Target, the C-terminal domain of a Spo0A-type sporulation initiation protein from Eubacteriales: MDPIQECSDLHIVVERTLRRLRISGKLKGFRFLRYALTVTVKDPYRTDLITKVLYPEIAAEFSDKDTRVERAIRTAICACWDSYGRDELNKMAGYTLEKRPTNLEFIDLVAAYIRYILDR

Starting design, a 92-residue minibinder: MDEELVKLFKKYLKEPVKPSTIEKIKKILRKLKGKNGKKFAYILAFKAKARDPEIREEAEKLRKEGKSEKEVSRRLGRAMLKVLKELLEEDQ

Here is the predicted structure of the unmutated complex.
Amino acid sequence: MDPIQECSDLHIVVERTLRRLRISGKLKGFRFLRYALTVTVKDPYRTDLITKVLYPEIAAEFSDKDTRVERAIRTAICACWDSYGRDELNKMAGYTLEKRPTNLEFIDLVAAYIRYILDR
Amino acid sequence: MDEELVKLFKKYLKEPVKPSTIEKIKKILRKLKGKNGKKFAYILAFKAKARDPEIREEAEKLRKEGKSEKEVSRRLGRAMLKVLKELLEEDQ
Repeated sequence: MDPIQECSDLHIVVERTLRRLRISGKLKGFRFLRYALTVTVKDPYRTDLITKVLYPEIAAEFSDKDTRVERAIRTAICACWDSYGRDELNKMAGYTLEKRPTNLEFIDLVAAYIRYILDR
Repeated sequence: MDEELVKLFKKYLKEPVKPSTIEKIKKILRKLKGKNGKKFAYILAFKAKARDPEIREEAEKLRKEGKSEKEVSRRLGRAMLKVLKELLEEDQ
């Protein structure tokens, strides 16, 4: 697949997935998650050092602070979890989650799902 | 088929993964049918690749041999599914 075409498909899938999870585009965390999922699908190792690498990377990209990035992502995940987005997240996982995932768990799960549908 | 991947996933599930997590995986697998089992295994394989340098290196080796990203991912998923099925059989 052409790298340019793959990037276009990835952006479309990431945005559709976030909307399916009931995360509003008006939430600050939406743009942070869009970025996080895009880079994690391409390079799954980005979440290994989420505090030391991923959050600072996002903070630099959007001229923000890593602690505010963490908090905004958590808020977006709570919005998903407290809505019909939870049901969609369970479908993506292939089983019912017993509790709200951490930021890392959410990003890992959703990025893995996106890679799965892109590879179908 | 991909004997090296199977070996690496068996090792991964025995050492870095907690016994309590293994029991949860088994419980989930017993409830899954058909394509949901494949999806679950595929997702676990992707997570394992993200966490385990040896699995990561094997995946990169396949890419350098000319396999597409899609084919590598499919092979990882199938190998993990095989390992997970064997894990359930060992409990019998």

The site spans the target's Pro44 to Asp48 loop and the helices and loops from Lys91 to Arg120, mixing nonpolar and charged side chains. The starting design has no reliable pose on the target. All structures and binding effects here come from computation, not measurement. Substitutions are always in the binder, and each mutant is built from and compared with the best design so far.

## Mutant 1

Is F40Y affinity-enhancing, affinity-reducing or affinity-neutral?

Prediction: Affinity-reducing. The substitution adds a hydroxyl to a ring in binder helix 3. Neither version docks reliably, so contacts cannot explain the loss.

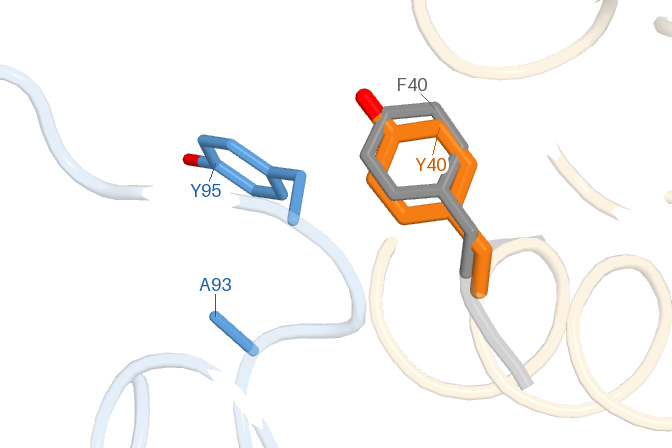
F40Y near target Ala93 and Tyr95, with the old side chain gray, the new one orange and target residues blue. Each close-up shows one of several predicted models, with close polar atoms joined by dashes; the discussion ignores those that don't recur across predictions.

## Mutant 2

Does K70H improve binding?

Prediction: No, a regression. A long cation in binder helix 5 becomes a shorter, mostly neutral ring, and the pose stays uncertain.

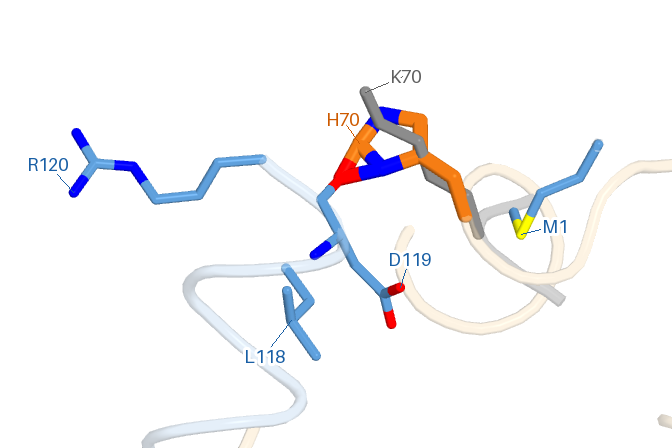
K70H near target Leu118, Asp119 and Arg120.

## Mutant 3

Would I28V+R51I make the binder better?

Prediction: Probably not; it looks worse. Helix 2 loses a methyl group and helix 3 a positive charge, with no trustworthy pose to show which matters.

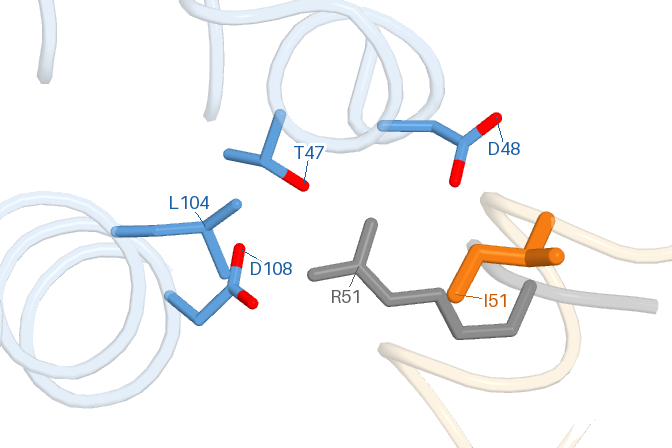
R51I near target Thr47, Asp48 and Asp108.

## Mutant 4

Does I28L+F46L+R51K+K70Y bind more tightly?

Prediction: No; binding is weaker. The binder trades an aromatic ring at 46 for one at 70, alongside two conservative swaps, and still finds no definite placement.

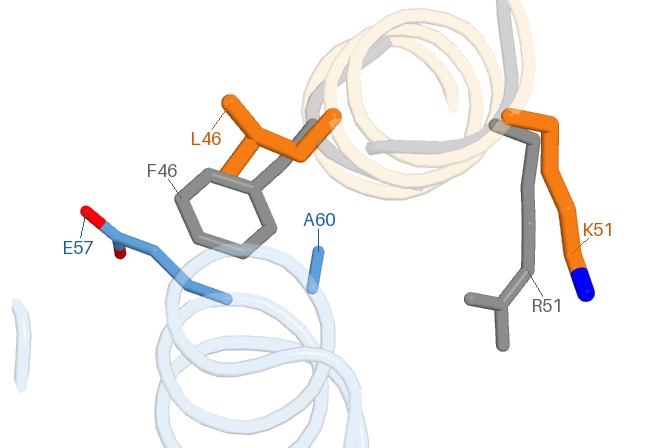
F46L and R51K near target Glu57 and Ala60, with the old binder laid onto the new pose.

## Mutant 5

How does L32M+I43K+A50E alter the interaction?

Prediction: It is diminished. Two nonpolar residues in helix 3 become charged and a loop leucine becomes methionine. Docking remains too uncertain to give a cause.

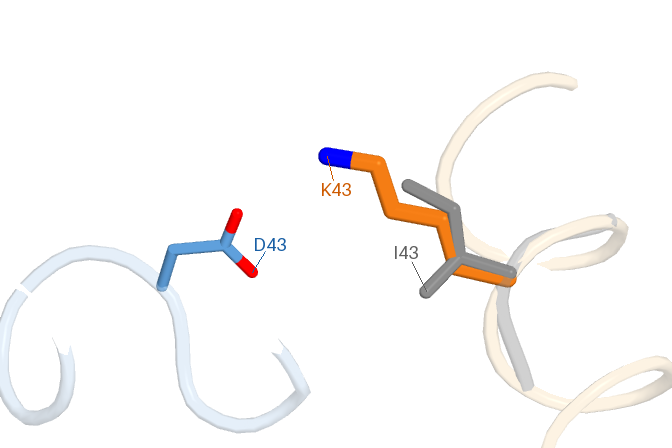
I43K near target Asp43, with the old binder laid onto the new pose.

## Mutant 6

Is there any binding benefit from K49L?

Prediction: Yes, a benefit. A credible pose appears, with Leu49 of binder helix 3 resting against target Pro44 and Tyr45. These rings plausibly suit leucine better than a lysine whose charge prefers water. K49L is carried forward.

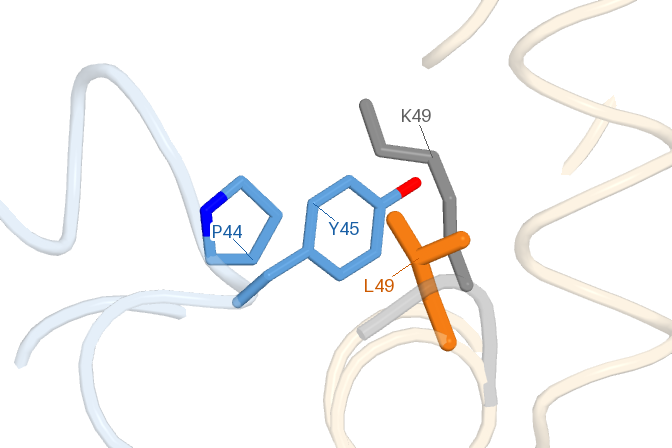
K49L beside target Pro44 and Tyr45.

## Mutant 7

Does I28Y+K47M+K70Y+S73K enhance affinity, reduce it or leave it alone?

Prediction: It reduces affinity sharply. The pose is no longer reliable. Binder Ile28 lay against target Tyr95, which Lys47 grazed, while Lys70 packed against target Asp119 and Ser73 hydrogen-bonded to it. Bulkier residues may disturb both patches, but no single substitution can be blamed.

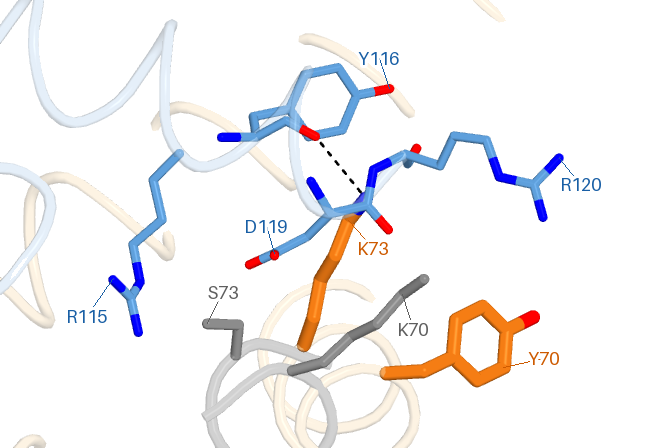
S73K and K70Y near target Arg115, Asp119 and Arg120.

## Mutant 8

Is F40Y+K47L+A59V an improvement in binding?

Prediction: Yes, an improvement. Where binder Lys47 only brushed target Tyr95, Leu47 lies against target Asp108. Tyr40 keeps phenylalanine's contact with Tyr95, and Val59, like alanine, just reaches target Tyr45. Position 47 changes most, though its effect is not isolated. F40Y lost on its own in the undocked start, so context may matter. All three are kept.

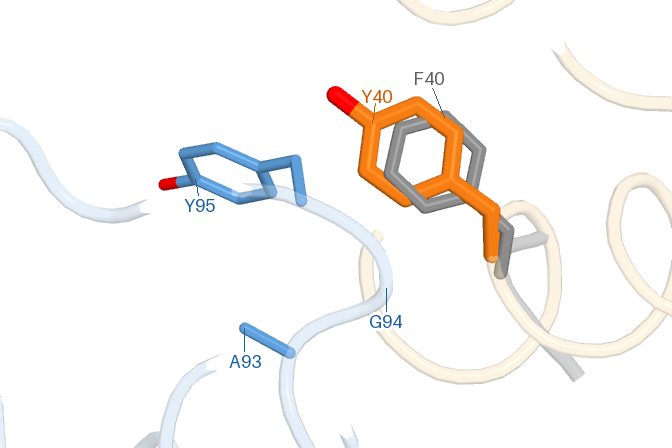
F40Y beside target Ala93, Gly94 and Tyr95.

## Mutant 9

Would I43Y+E60W give a better binder?

Prediction: Probably not; it looks far worse. Binder Ile43 sat against target Ala112 and Tyr113, and Glu60 skimmed target Tyr45. With large rings at both positions, docking becomes uncertain. Tyrosine may overfill the space that isoleucine fits.

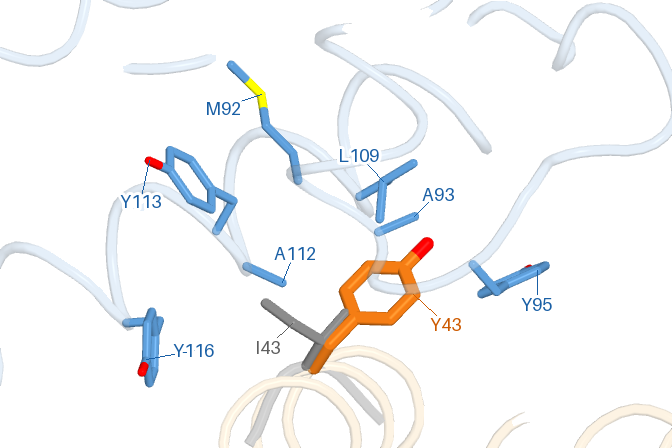
I43Y near target Ala112 and Tyr113, with the mutant laid onto the earlier pose.

## Mutant 10

Does L49F+R56D+S73R bind more tightly than the best design so far?

Prediction: No; binding is much weaker. No dependable pose remains. Binder Arg56 lay on target Tyr45 and formed a salt bridge with target Asp48, which an aspartate would likely repel. Larger side chains also replace Leu49, at target Pro44 and Tyr45, and Ser73, at target Asp119.

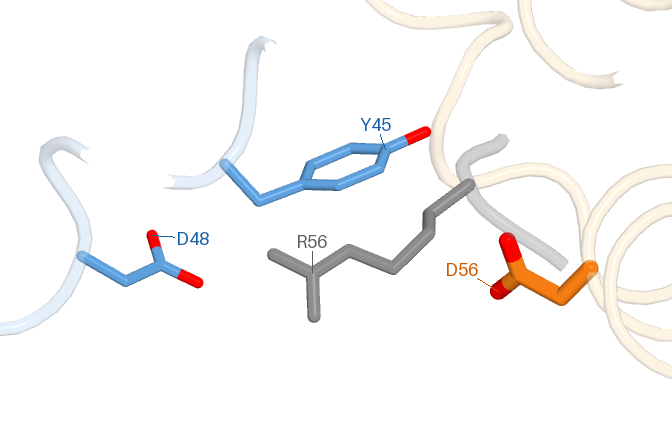
R56D near target Tyr45 and Asp48, with the mutant laid onto the earlier pose.

## Mutant 11

What does K39P+L49I do to the interaction?

Prediction: It greatly diminishes it. Binder Lys39 hydrogen-bonded to the backbone of target Lys91 and leaned on target Tyr116. Proline cannot donate that bond and may distort helix 3, while isoleucine may fit target Pro44 and Tyr45 less well than leucine. The pose becomes doubtful.

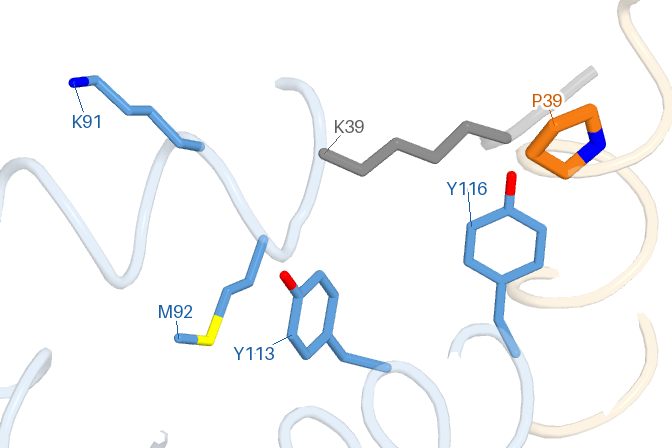
K39P near target Lys91, Met92 and Tyr116.

## Mutant 12

Does K39H+S73N bring any binding benefit?

Prediction: Yes, it does. Binder His39 shifts the backbone hydrogen bond from target Lys91 to Met92 and packs against Tyr113 as well as Tyr116. Binder Asn73 retains serine's bond to target Asp119 and adds one to Arg115, as suits an amide that both donates and accepts. Either could account for the gain, and both are kept.

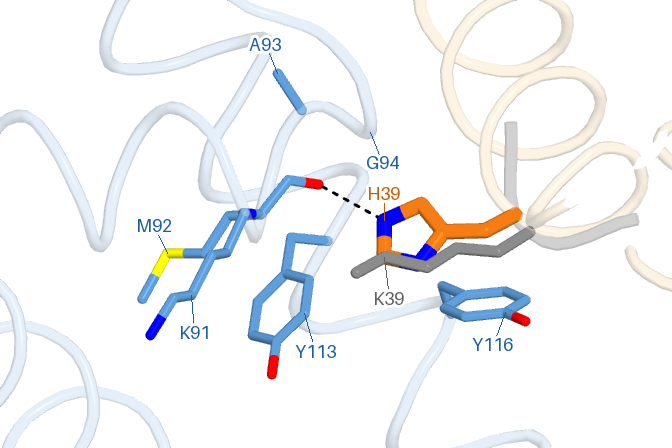
K39H beside target Lys91, Met92, Tyr113 and Tyr116.

## Mutant 13

How should the effect of F46Y+R56Q+R63E on affinity be categorised?

Prediction: Strongly affinity-reducing. The binder no longer docks convincingly. Its Phe46 rested on target Ala112 and Arg115, where an added hydroxyl may not fit, and Gln56 cannot form the salt bridge with target Asp48. R63E removes a like charge near Arg115, but any benefit is outweighed.

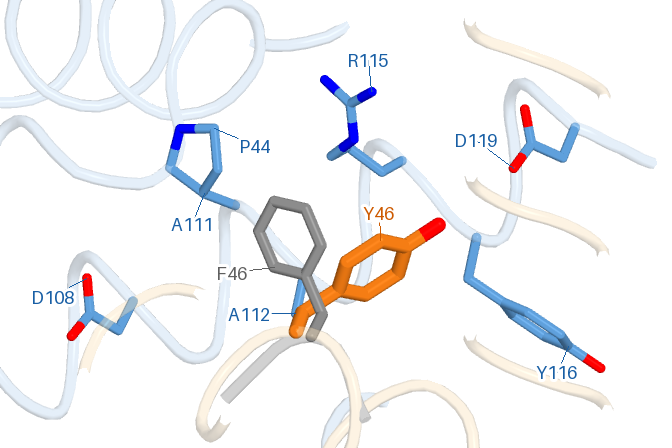
F46Y near target Ala112 and Arg115, with the mutant laid onto the earlier pose.

## Mutant 14

Does Y40F+F46Q+L49Y represent an improvement?

Prediction: No, a large regression. The pose is again uncertain. Y40F keeps a ring at the position that met target Tyr95, so the likelier causes are a polar glutamine facing target Ala112 and a bulky tyrosine facing target Pro44 and Tyr45.

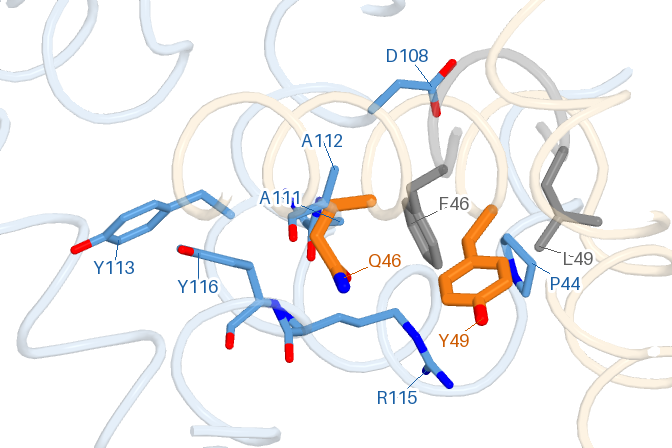
F46Q and L49Y near target Pro44, Ala112 and Arg115, with the mutant laid onto the earlier pose.

## Mutant 15

Would L8I+P16K+L32K make the binder better?

Prediction: Probably, yes. In a binder loop, Leu32 hardly reached target Gly94, whereas Lys32 hydrogen-bonds to its backbone. Positions 8 and 16 in helix 1 make no lasting target contact before or after, though they could act through the fold. All three are carried forward.

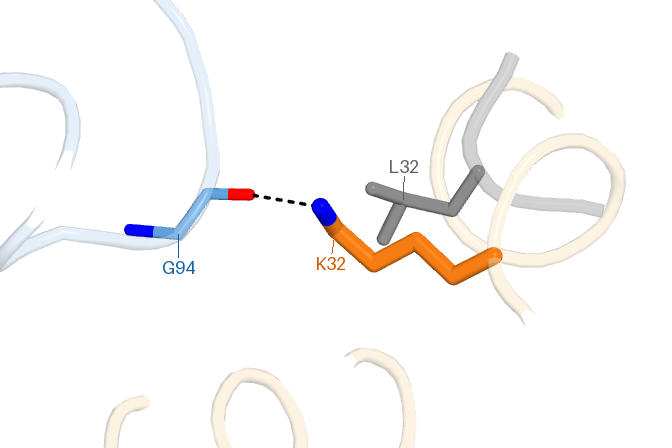
L32K beside target Gly94.

## Mutant 16

Is binding tighter with K27R+F46H+E65Q?

Prediction: No; it is much weaker. Binder His46 still meets target Ala112 and Arg115 but loses phenylalanine's contact with Tyr116, and binder His39 slips off target Tyr113. Positions 27 and 65 stay clear of the target, which suggests the smaller, more polar ring at 46 is responsible.

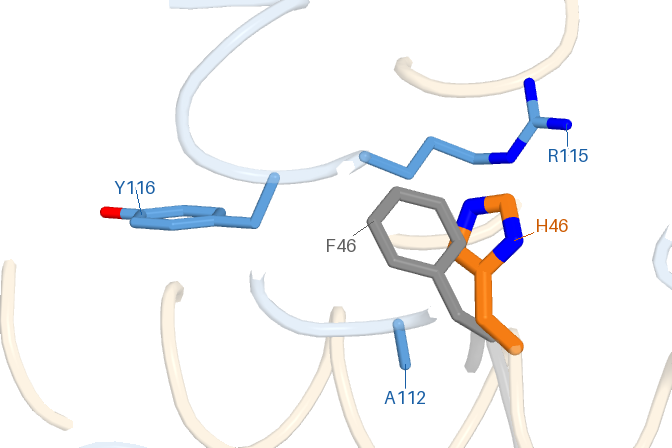
F46H beside target Ala112, Arg115 and Tyr116.

## Mutant 17

How does K35E+G37Q+V72I+L88V change the interaction?

Prediction: It is enhanced. Binder Lys35 only grazed target Tyr116; Glu35 hydrogen-bonds to it and forms a salt bridge with target Arg120. This charge reversal is the likeliest cause, since the other three positions have no persistent target contact. All four are kept.

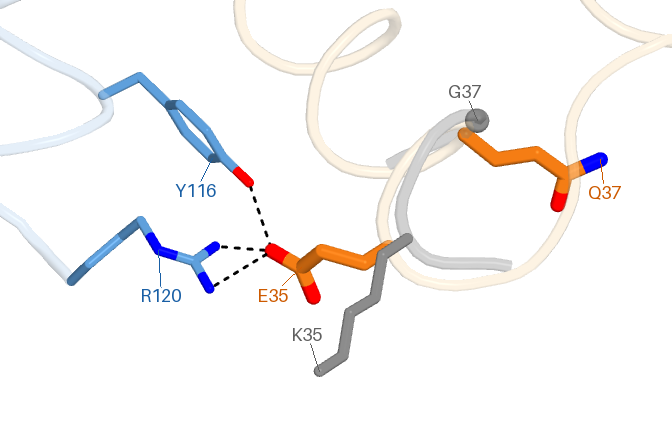
K35E and G37Q near target Tyr116 and Arg120.

## Mutant 18

Is there any binding benefit from K24F+E35D+F46L?

Prediction: None; it is a serious liability. The pose cannot be trusted. Binder Asp35 may be too short to reach target Tyr116 and Arg120, and Leu46 lacks the ring that covered target Ala112, Arg115 and Tyr116. Binder Lys24 had only a glancing contact with target Glu98.

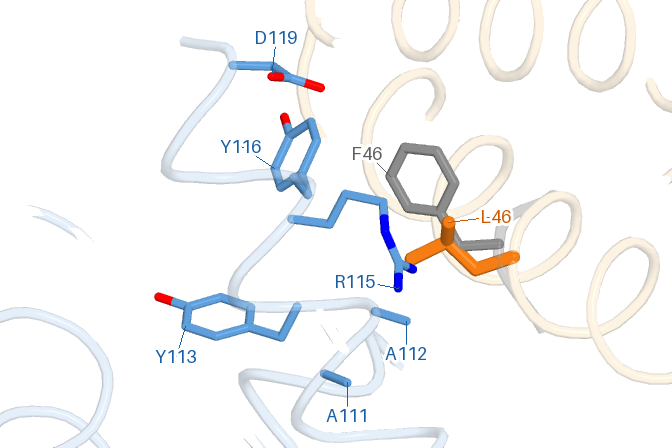
F46L near target Ala112, Arg115 and Tyr116, with the mutant laid onto the earlier pose.

## What the target wants

The best design overall, mutant 17, is predicted to bind far better than the start, with a well-defined interface: MDEELVKIFKKYLKEKVKPSTIEKIKKILRKKKGENQKHYAYILAFLALARDPEIREEVEKLRKEGKSEKEINRRLGRAMLKVLKELVEEDQ

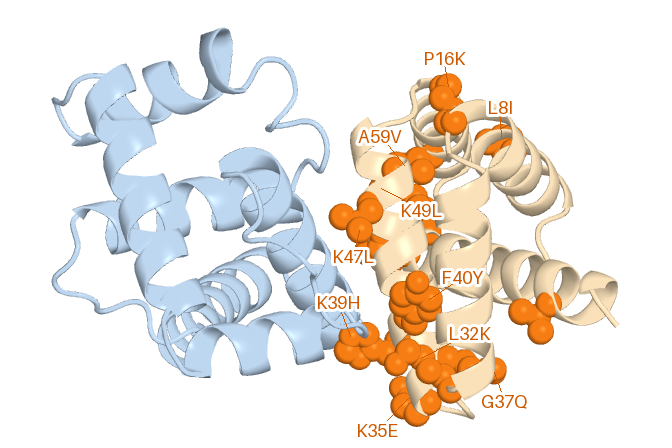
The final complex, with the target pale blue, the binder pale orange and side chains that differ from the start as orange spheres.

The predictions favor a largely nonpolar face on binder helix 3. Leu49, the only gain shown by a lone substitution, covers target Pro44 and Tyr45. Binder Ile43 and Phe46 share the target's surface from Ala112 to Tyr116, binder Tyr42 adds to the contact with Tyr116, and binder Ile28 and Tyr40 meet target Tyr95. Binder Leu47 rests against target Asp108.

Around this core, they favor complementary polar groups. Binder Arg51 pairs with target Asp48 and Asp108, Arg56 with Asp48, and Glu35 with Arg120. Binder Asn73 hydrogen-bonds to target Asp119, with Lys70 packed alongside, while binder His39 and Lys32 bond to the target backbone at Met92 and Gly94.

The predictions argue against replacing Phe46, Ile43 or Leu49, even with similar residues, and against removing the charge at 51 or 56, shortening Glu35, putting proline at 39 or placing a long cation at 73. These substitutions were all tried in combinations, so each warning is an inference.